Q: What chemical problem does the gp6-like phage head-tail connector protein from Lactobacillaceae pose for a nanobody? I have these starting sequences.

Target: MAETQTDLQRLKNSLRVPDSITEDDAQLQNYLDAAKEYLSNTIDDQDRLSTERAKLVMFSIAELLYQNRGNQKVMKDFPYTLRVLINSLKY

Nanobody: EVQLVESGGGLVQPGGSLTLSCAASGFSLSIAVSAWYRQAPGKKRELVAYILLLDGTNYMKSVKGRFTISRDNAKNSVYLQMNSLRAEDTAVYYCAALDLRTLVGYWGQGTLVTVSS

Folding the sequences together gives this model.
């Protein structure tokens, strides 16, 4: 397989976390999985989940979770938390 | 009524620089993921760079270190600074934005960049 960046590698690059620093990899993967679950509950067409545009949404949601990772209330209820965070960006 | 309008394309010599601009109207880029794509003649459209809601960025390998994506929420605009341009950077460049509230994506009309001696 050609060497392409994994979704985790792309997220780490966006967050400026070096590839060699792996302490948060499981946490970051959990954020990606939560973002994917959110999208699967929001998008009726599952084929759209594999599109590059869907991946960019996943990365932005994971970024939001990462920047709020110290807030226990935010991290315990991902679906509700994601709606609140996304809606708060309106204002 | 939503529009993305690119500008700044043109003819430039190898090694030169250009700044592409993308002005959004009808919605706010502060709630969107923004990206630049490009399509060279006879090739598929490819993702060049993107900037996430909280300014996380990523670049395709061949442009990393030469191109910089940025967003100015006050001007509702996203930019692509292109330095050290090469012939292979010749393409039509497209601005794209994906509204995270609605999950609706928008595309600009494209702006041509030609890198030629």
């Amino acid at each position: 397989m050609a060497e392409t960046q994994t979704d985790l590698q792309r997220l780490k690059n966006s967050l400026r976390v070096p590839d060699s620093i792996t302490e948060d990899d499981a946490q970051l993967q959990n954020y990606l999985d939560a973002a994917k679950e959110y999208l699967s509950n929001t998008i009726d067409d599952q084929d759209r989940l594999s599109t590059e545009r869907a991946k960019l949404v996943m990365f932005s949601i994971a970024e939001l979770l990462y920047q709020n990772r110290g807030n226990q209330k935010v991290m315990k209820d991902f679906p509700y938390t994601l709606r609140v965070l996304i809606n708060s960006l309106k204002y | 009524e939503v529009q993305l309008v690119e500008s700044g394309g043109g003819l430039v010599q190898p090694g030169g620089s250009l700044t592409l601009s993308c002005a959004a109207s009808g919605f706010s880029l502060s709630i969107a993921v923004s990206a630049w794509y490009r399509q060279a003649p006879g090739k598929k459209r490819e993702l060049v760079a993107y900037i996430l809601l909280l300014d996380g960025t990523n670049y395709m390998k061949s442009v990393k270190g030469r191109f910089t994506i940025s967003r100015d929420n006050a001007k509702n605009s996203v930019y692509l600074q292109m330095n050290s341009l090469r012939a292979e950077d010749t393409a039509v460049y497209y601005c794209a934005a994906l509204d995270l509230r609605t999950l609706v994506g928008y595309w600009g009309q494209g702006t041509l960049v030609t890198v030629s001696s």

A: The site is mostly helical and mixes hydrophobic side chains with charged and polar ones, so a binder has to cover greasy surface without stranding groups that need hydrogen bonds. Target Leu56, Val57, Phe59, Leu64 and Leu89 share it with Arg53, Ser60 and Glu63. Numbering runs sequentially along each chain and follows no antibody scheme. All structures here are modelled and all binding effects are computed from them, with nothing measured.

Q: Take binder leucine 98 to isoleucine, in CDR3: better binder, worse binder, or equivalent?

A: A better binder, by prediction. Leucine rests against target Arg53 and Val57, and isoleucine keeps both while reaching Leu49. Nearby, binder Arg101 leaves the like charge of target Lys90 and hydrogen-bonds to the backbone of target Leu89, so the benefit may involve the whole loop settling differently. This candidate becomes the parent sequence.

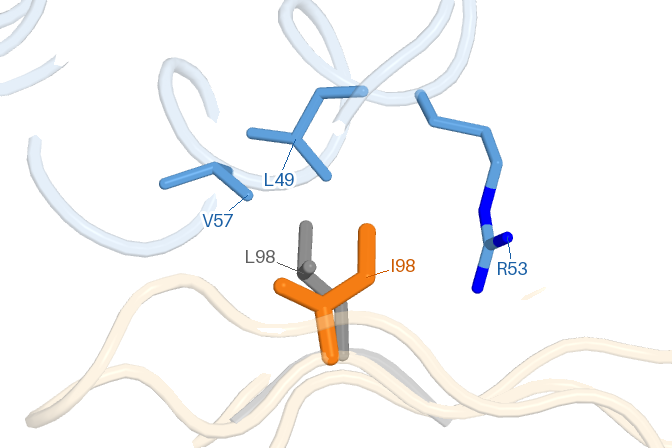
Leucine 98 to isoleucine, with the old side chain gray, the new one orange, and target Leu49, Arg53 and Val57 blue. Dashes in these pictures mark polar contacts in a single prediction; the text goes by what most predictions agree on, which may be fewer bonds.

Q: Does leucine 52 to glutamine, in CDR2, weaken or strengthen binding?

A: It greatly weakens predicted binding. Leucine lies against target Phe59, Ser60 and Glu63, and a polar amide plausibly suits that spot poorly. The candidate has no reliable modelled placement, so its contacts are unknown.

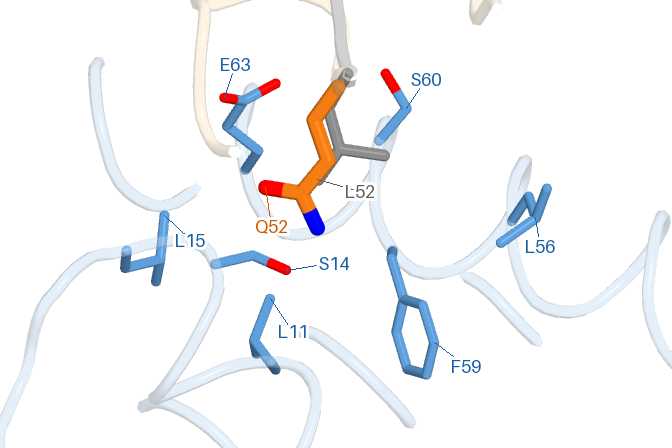
Leucine 52 to glutamine, overlaid on the parent's pose, with target Phe59, Ser60 and Glu63.

Q: How does glycine 56 to lysine, also in CDR2, fare against the parent sequence?

A: It is predicted to fare far worse. The glycine backbone hydrogen-bonds to target Glu63, while the lysine candidate cannot be placed with confidence. The loop may need glycine's small size or backbone freedom here.

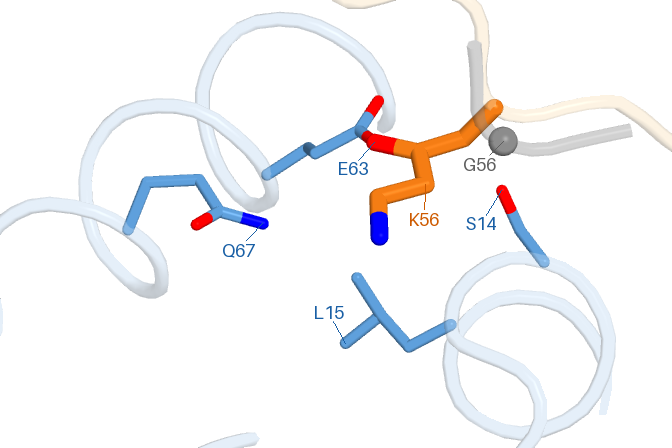
Glycine 56 to lysine, with target Ser14, Leu15, Glu63 and Gln67.

Q: Does combining leucine 53 to valine with isoleucine 98 to leucine lose affinity?

A: No, predicted affinity is about preserved. In CDR2, Val53 keeps the backbone hydrogen bonds to target Ser60 and Glu63 and the packing against Leu64 and Leu89. Binder Leu98 retains isoleucine's partners and adds target Leu56. Both substitutions stay aliphatic, which may explain the tolerance. The parent sequence keeps Leu53 and Ile98.

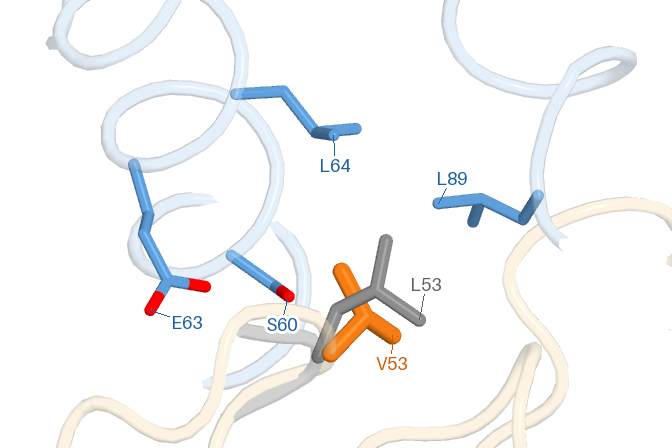
Leucine 53 to valine, with target Ser60, Glu63, Leu64 and Leu89.

Q: Are leucine 54 to asparagine and asparagine 58 to glutamine, both in CDR2, likely to hurt the interaction?

A: Yes, the pair is expected to hurt it. Asn54 still meets target Glu63 and Gln67 but loses Leu64. Binder position 58, previously on the fringe, gains a hydrogen bond to target Gln5. Lost hydrophobic contact may outweigh that gain, though neither substitution is isolated.

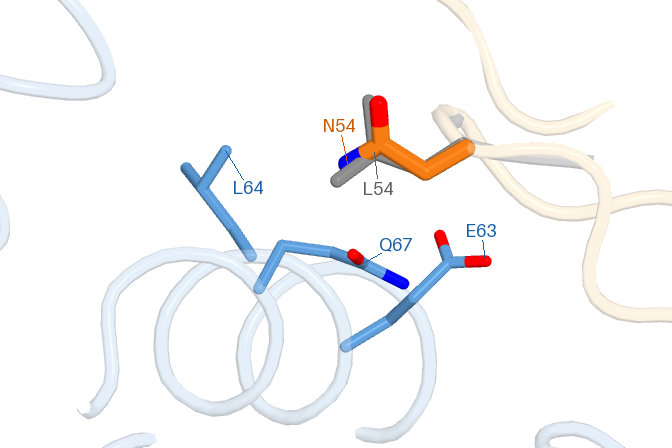
Leucine 54 to asparagine, with target Glu63, Leu64 and Gln67.

Q: Evaluate leucine 54 to valine with threonine 57 to valine: better, worse, or equivalent?

A: Roughly equivalent in the predictions, so neither is kept. Val54 also gives up target Leu64, so losing that contact need not be costly. Binder Val57 makes a backbone-to-backbone hydrogen bond with target Ser14, which threonine only grazes, and this may compensate.

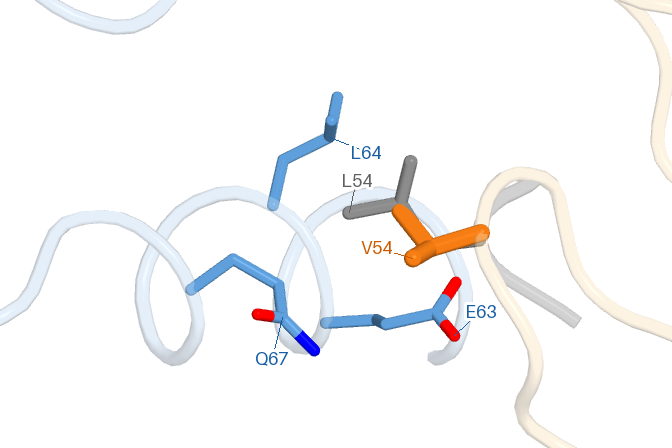
Leucine 54 to valine, with target Glu63, Leu64 and Gln67.

Q: Does leucine 52 to asparagine weaken or strengthen binding?

A: It sharply weakens predicted binding, and no trustworthy pose emerges. Asparagine is near leucine in size, which suggests that polarity is a problem where leucine meets target Phe59, Ser60 and Glu63.

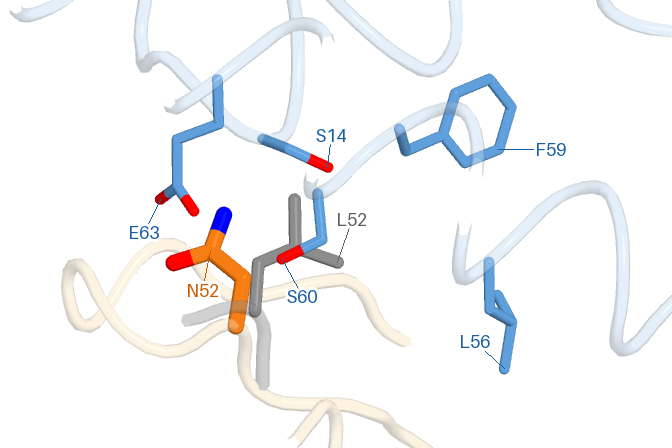
Leucine 52 to asparagine, overlaid on the parent's pose, with target Phe59, Ser60 and Glu63.

Q: How does leucine 100 to methionine with arginine 101 to glutamine fare, in CDR3?

A: It is predicted to fare better. Met100 keeps leucine's contacts with target Val57 and Ser60 and extends to Ile61 and Ile86. Binder Gln101 trades arginine's contacts with target Leu89 and Tyr91 for hydrogen bonds to Asn87 and Lys90. Binder Ser30 also gains a bond to the target Leu89 backbone.

A flexible hydrophobic chain seems to suit the nonpolar patch, and a neutral amide the neighborhood of a lysine, but the credit cannot be divided. Both enter the parent sequence.

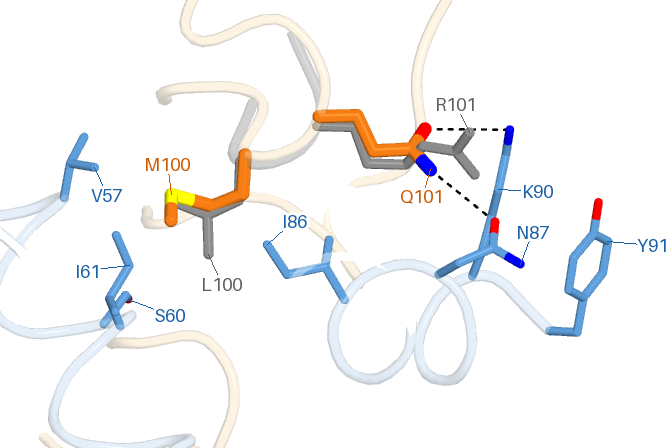
Leucine 100 to methionine and arginine 101 to glutamine, with target Val57, Ile61, Ile86, Asn87 and Lys90.

Q: Does isoleucine 31 to leucine, in CDR1, cost affinity?

A: Yes, predicted affinity falls. Isoleucine touches target Ile86, Leu89 and Lys90, whereas leucine misses Ile86. The hydrogen bonds from binder Ser30 to target Leu89 and from binder Gln101 to target Asn87 also go. Moving the branch point apparently disturbs the neighbors.

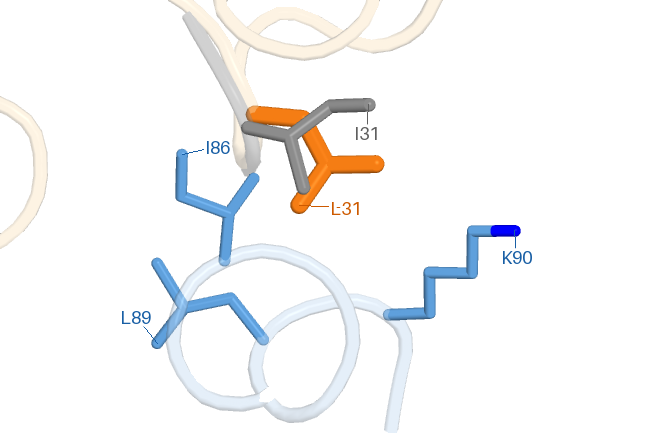
Isoleucine 31 to leucine, with target Ile86, Leu89 and Lys90.

Q: Is serine 30 to valine together with leucine 52 to valine likely to hurt?

A: Yes, it is expected to hurt badly. Val30 lacks the hydroxyl that bonds to the target Leu89 backbone, and the shorter binder Val52 no longer reaches target Phe59. Neighboring CDR2 hydrogen bonds to target Ser14, Ser60 and Glu63 disappear too. Either substitution, or both, could be responsible.

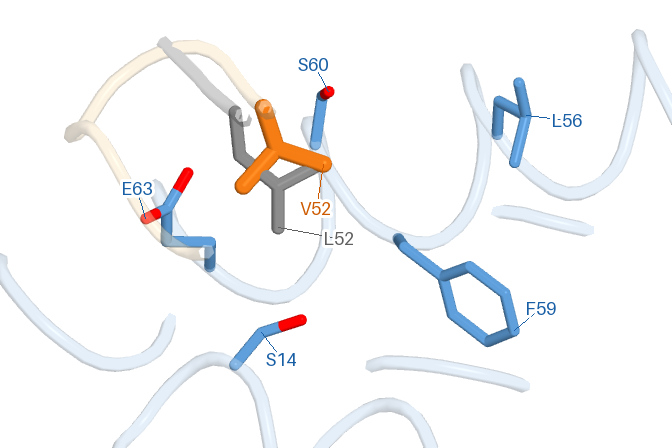
Leucine 52 to valine, with target Phe59, Ser60 and Glu63.

Q: And serine 30 to tryptophan alone: better binder, worse binder, or equivalent?

A: A far worse binder, as computed. The ring lies against target Leu89 and Lys90, but serine's hydrogen bond is gone. Binder Ile31 loses target Lys90, and binder Met100 loses target Ile61. Bulk seems a poor exchange for a small, well-placed hydroxyl.

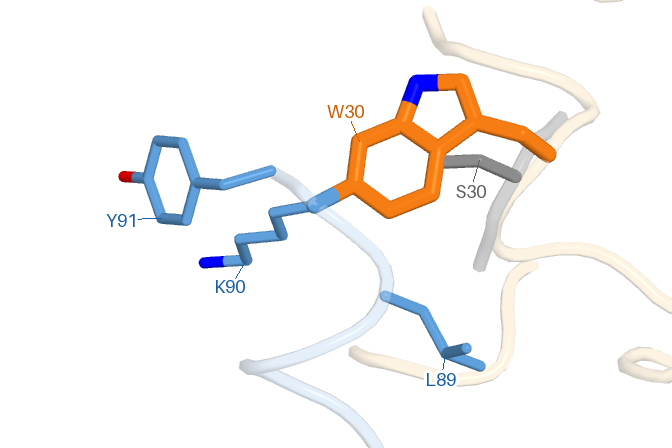
Serine 30 to tryptophan, with target Leu89, Lys90 and Tyr91.

Q: Do isoleucine 98 to tyrosine and methionine 100 to tyrosine together weaken or strengthen binding?

A: They weaken modelled binding greatly. Tyr98 keeps target Arg53 but exchanges Val57 for Leu56. Binder Tyr100 retains only target Ile86, giving up Val57, Ser60 and Ile61. Despite new contacts elsewhere, CDR1 and CDR2 lose some packing, so rigid rings probably fit less well than the flexible or compact chains they replace.

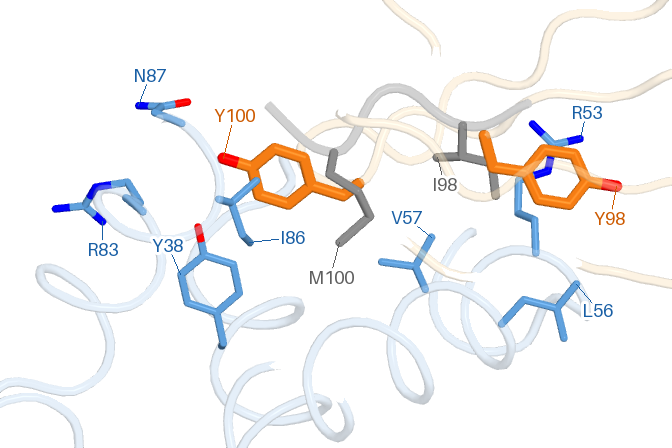
Isoleucine 98 and methionine 100 to tyrosine, with target Arg53, Leu56, Val57 and Ile86.

Q: How does glutamine 101 to alanine compare with the parent sequence?

A: It fares worse in the predictions. Alanine cannot make glutamine's hydrogen bonds to target Asn87 and Lys90, and it only brushes Ile86. Binder Leu103 also loses target Leu39 and Thr42. This suggests that the glutamine side chain contributes in its own right.

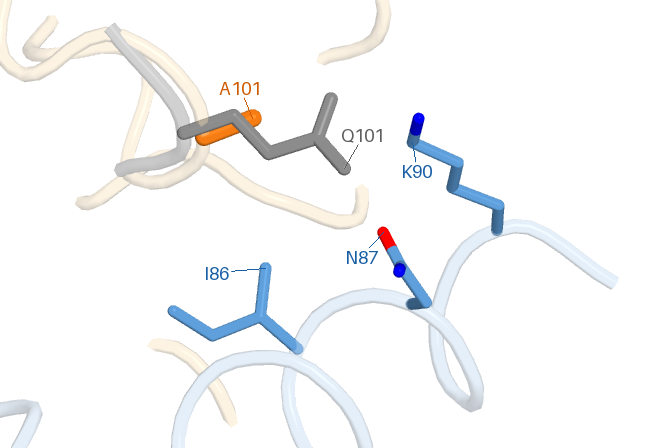
Glutamine 101 to alanine, with target Ile86, Asn87 and Lys90.

Q: Does the leucine 52 to isoleucine candidate lose affinity?

A: Yes, the predicted loss is large. Isoleucine still touches target Phe59, Ser60 and Glu63, so its own contacts do not explain the result. However, binder Leu53, Asp55 and Thr57 lose hydrogen bonds to target Ser60, Glu63 and Arg16, respectively. Branching next to the backbone may shift the loop.

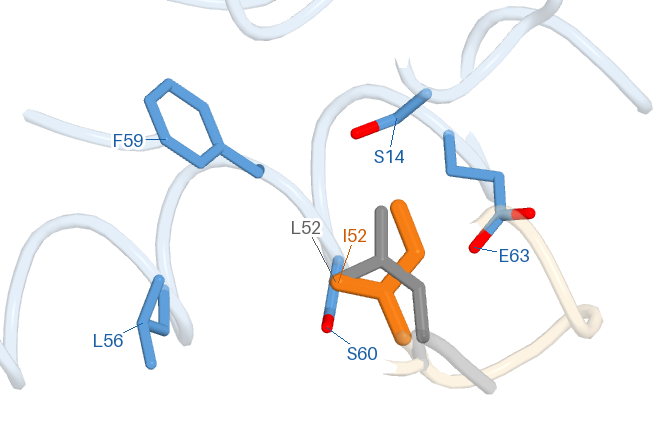
Leucine 52 to isoleucine, with target Phe59, Ser60 and Glu63.

Q: Would leucine 52 to tyrosine with leucine 103 to methionine hurt the interaction?

A: Yes, severely, by prediction. In the parent, Leu52 sits against target Phe59, Ser60 and Glu63, while Leu103 in CDR3 covers target Leu39, Thr42 and Ile43. The candidate has no dependable pose. Crowding at position 52 is plausible, but methionine's separate effect is unknown.

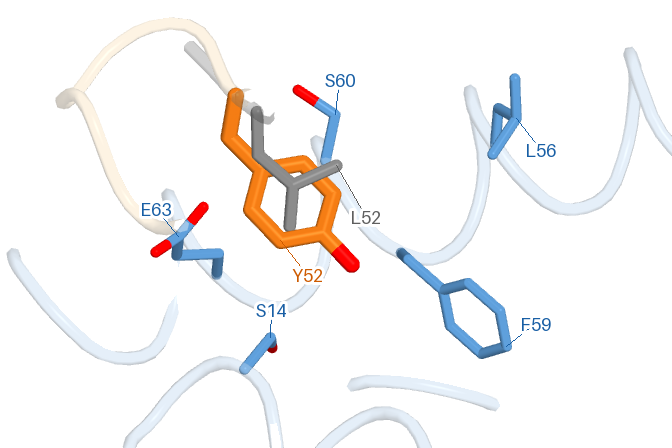
Leucine 52 to tyrosine, with target Leu56, Phe59, Ser60 and Glu63.

Q: Evaluate leucine 53 to histidine: better, worse, or equivalent?

A: Far worse, as modelled. Histidine keeps target Leu89 and the backbone bond to Ser60 but loses Leu64 and the backbone bond to Glu63. Some CDR1 contacts go as well. A polar ring seems ill suited to lying against the target's leucines.

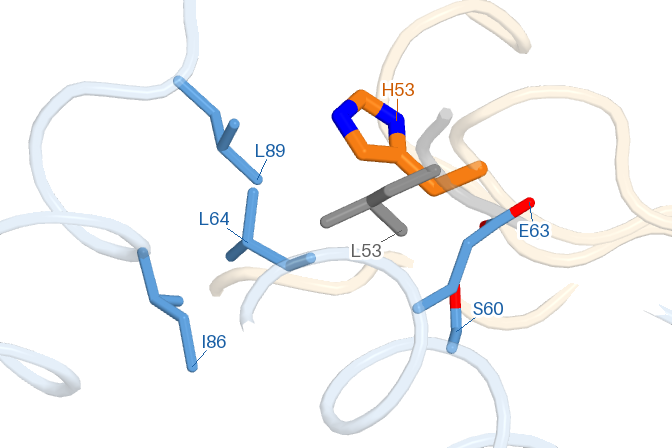
Leucine 53 to histidine, with target Ser60, Glu63, Leu64 and Leu89.

Q: Does asparagine 58 to aspartate weaken or strengthen binding?

A: It strengthens predicted binding. Both residues only skim target Arg10, Asn13 and Ser14, and the gain elsewhere is binder Ile98 touching target Leu49 again, so contacts explain little. Longer-range attraction between the new negative charge and target Arg10 is one possibility. Asp58 joins the parent sequence.

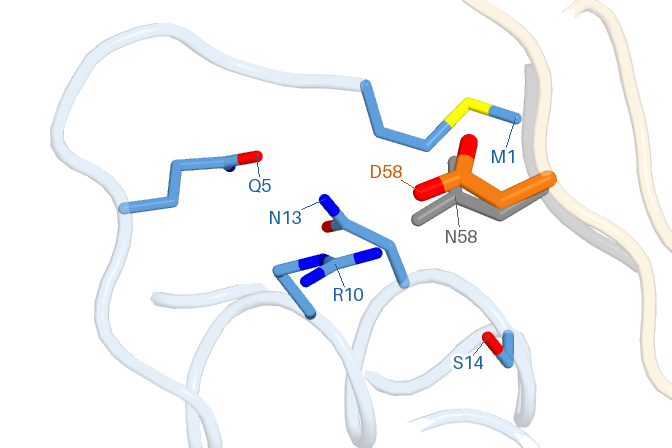
Asparagine 58 to aspartate, with target Gln5, Arg10, Asn13 and Ser14.

Q: How does serine 30 to valine with glutamine 101 to arginine fare?

A: It is predicted to fare far worse. Val30 touches target Tyr91 instead of bonding to the Leu89 backbone. Binder Arg101 rests on target Ile86, giving up the bond to Asn87 and the contact with Lys90. Both positions exchange hydrogen bonds for packing, and positive charge near target Lys90 may add to the cost.

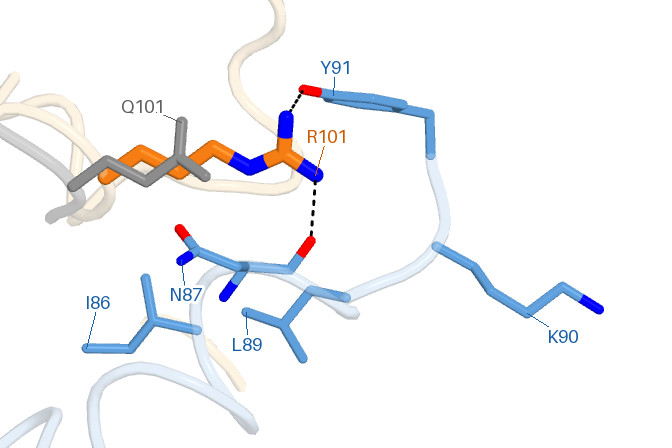
Glutamine 101 to arginine, with target Ile86, Asn87 and Lys90.

Q: Does leucine 53 to phenylalanine with leucine 54 to tryptophan lose affinity?

A: Yes, computed affinity drops steeply. Phe53 still meets target Leu64 and Leu89 but loses its backbone bonds to Ser60 and Glu63. Binder Trp54 keeps all of leucine's partners, while binder Ser30, Ile31 and Met100 each lose contact with a target neighbor. The added bulk may push the loops out of position.

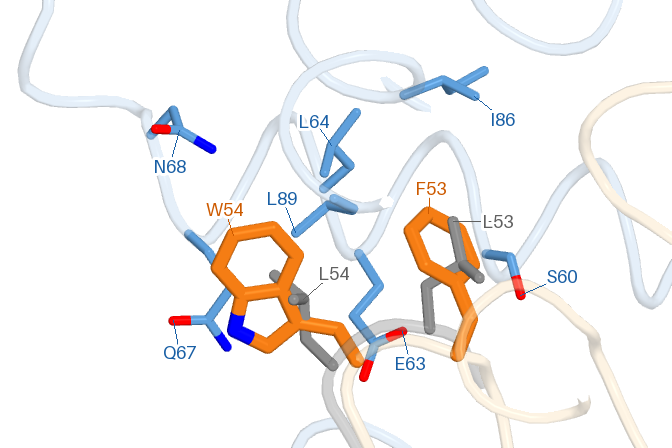
Leucine 53 to phenylalanine and leucine 54 to tryptophan, with target Ser60, Glu63, Leu64, Gln67 and Leu89.

Q: Which candidate ranks highest overall?

A: The one carrying asparagine 58 to aspartate, leucine 98 to isoleucine, leucine 100 to methionine and arginine 101 to glutamine. It is predicted to bind far better than the start, and its interface is modelled with confidence.

Its sequence: EVQLVESGGGLVQPGGSLTLSCAASGFSLSIAVSAWYRQAPGKKRELVAYILLLDGTDYMKSVKGRFTISRDNAKNSVYLQMNSLRAEDTAVYYCAAIDMQTLVGYWGQGTLVTVSS

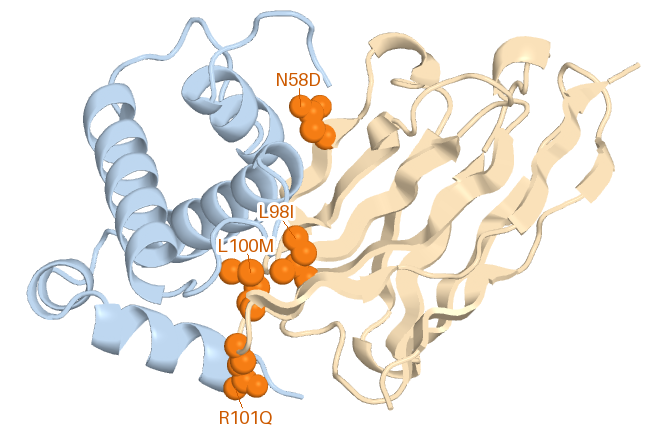
The whole final complex, with the target pale blue, the binder pale orange, and side chains that differ from the start as orange spheres.

Q: What does this target want from a binder?

A: The predictions favor a CDR2 whose backbone hydrogen-bonds to target Ser60 and Glu63 while aliphatic side chains cover Phe59, Leu64 and Leu89. Binder position 52 appears to need leucine specifically, since even isoleucine does much worse, and position 56 is best left as glycine. Valine is tolerated at 53 and 54 in the combinations modelled, and aspartate is preferred to asparagine at the edge, at 58.

In CDR3, they favor Ile98 and Met100 around target Val57, with neutral binder Gln101 beside target Asn87 and Lys90. In CDR1, they favor Ser30 for its hydrogen bond and Ile31 for its packing.

They argue against polar replacements for binder Leu52 and Leu53, against aromatic bulk at 30 or paired at 53 and 54 or at 98 and 100, and against extra packing that comes at the expense of existing hydrogen bonds.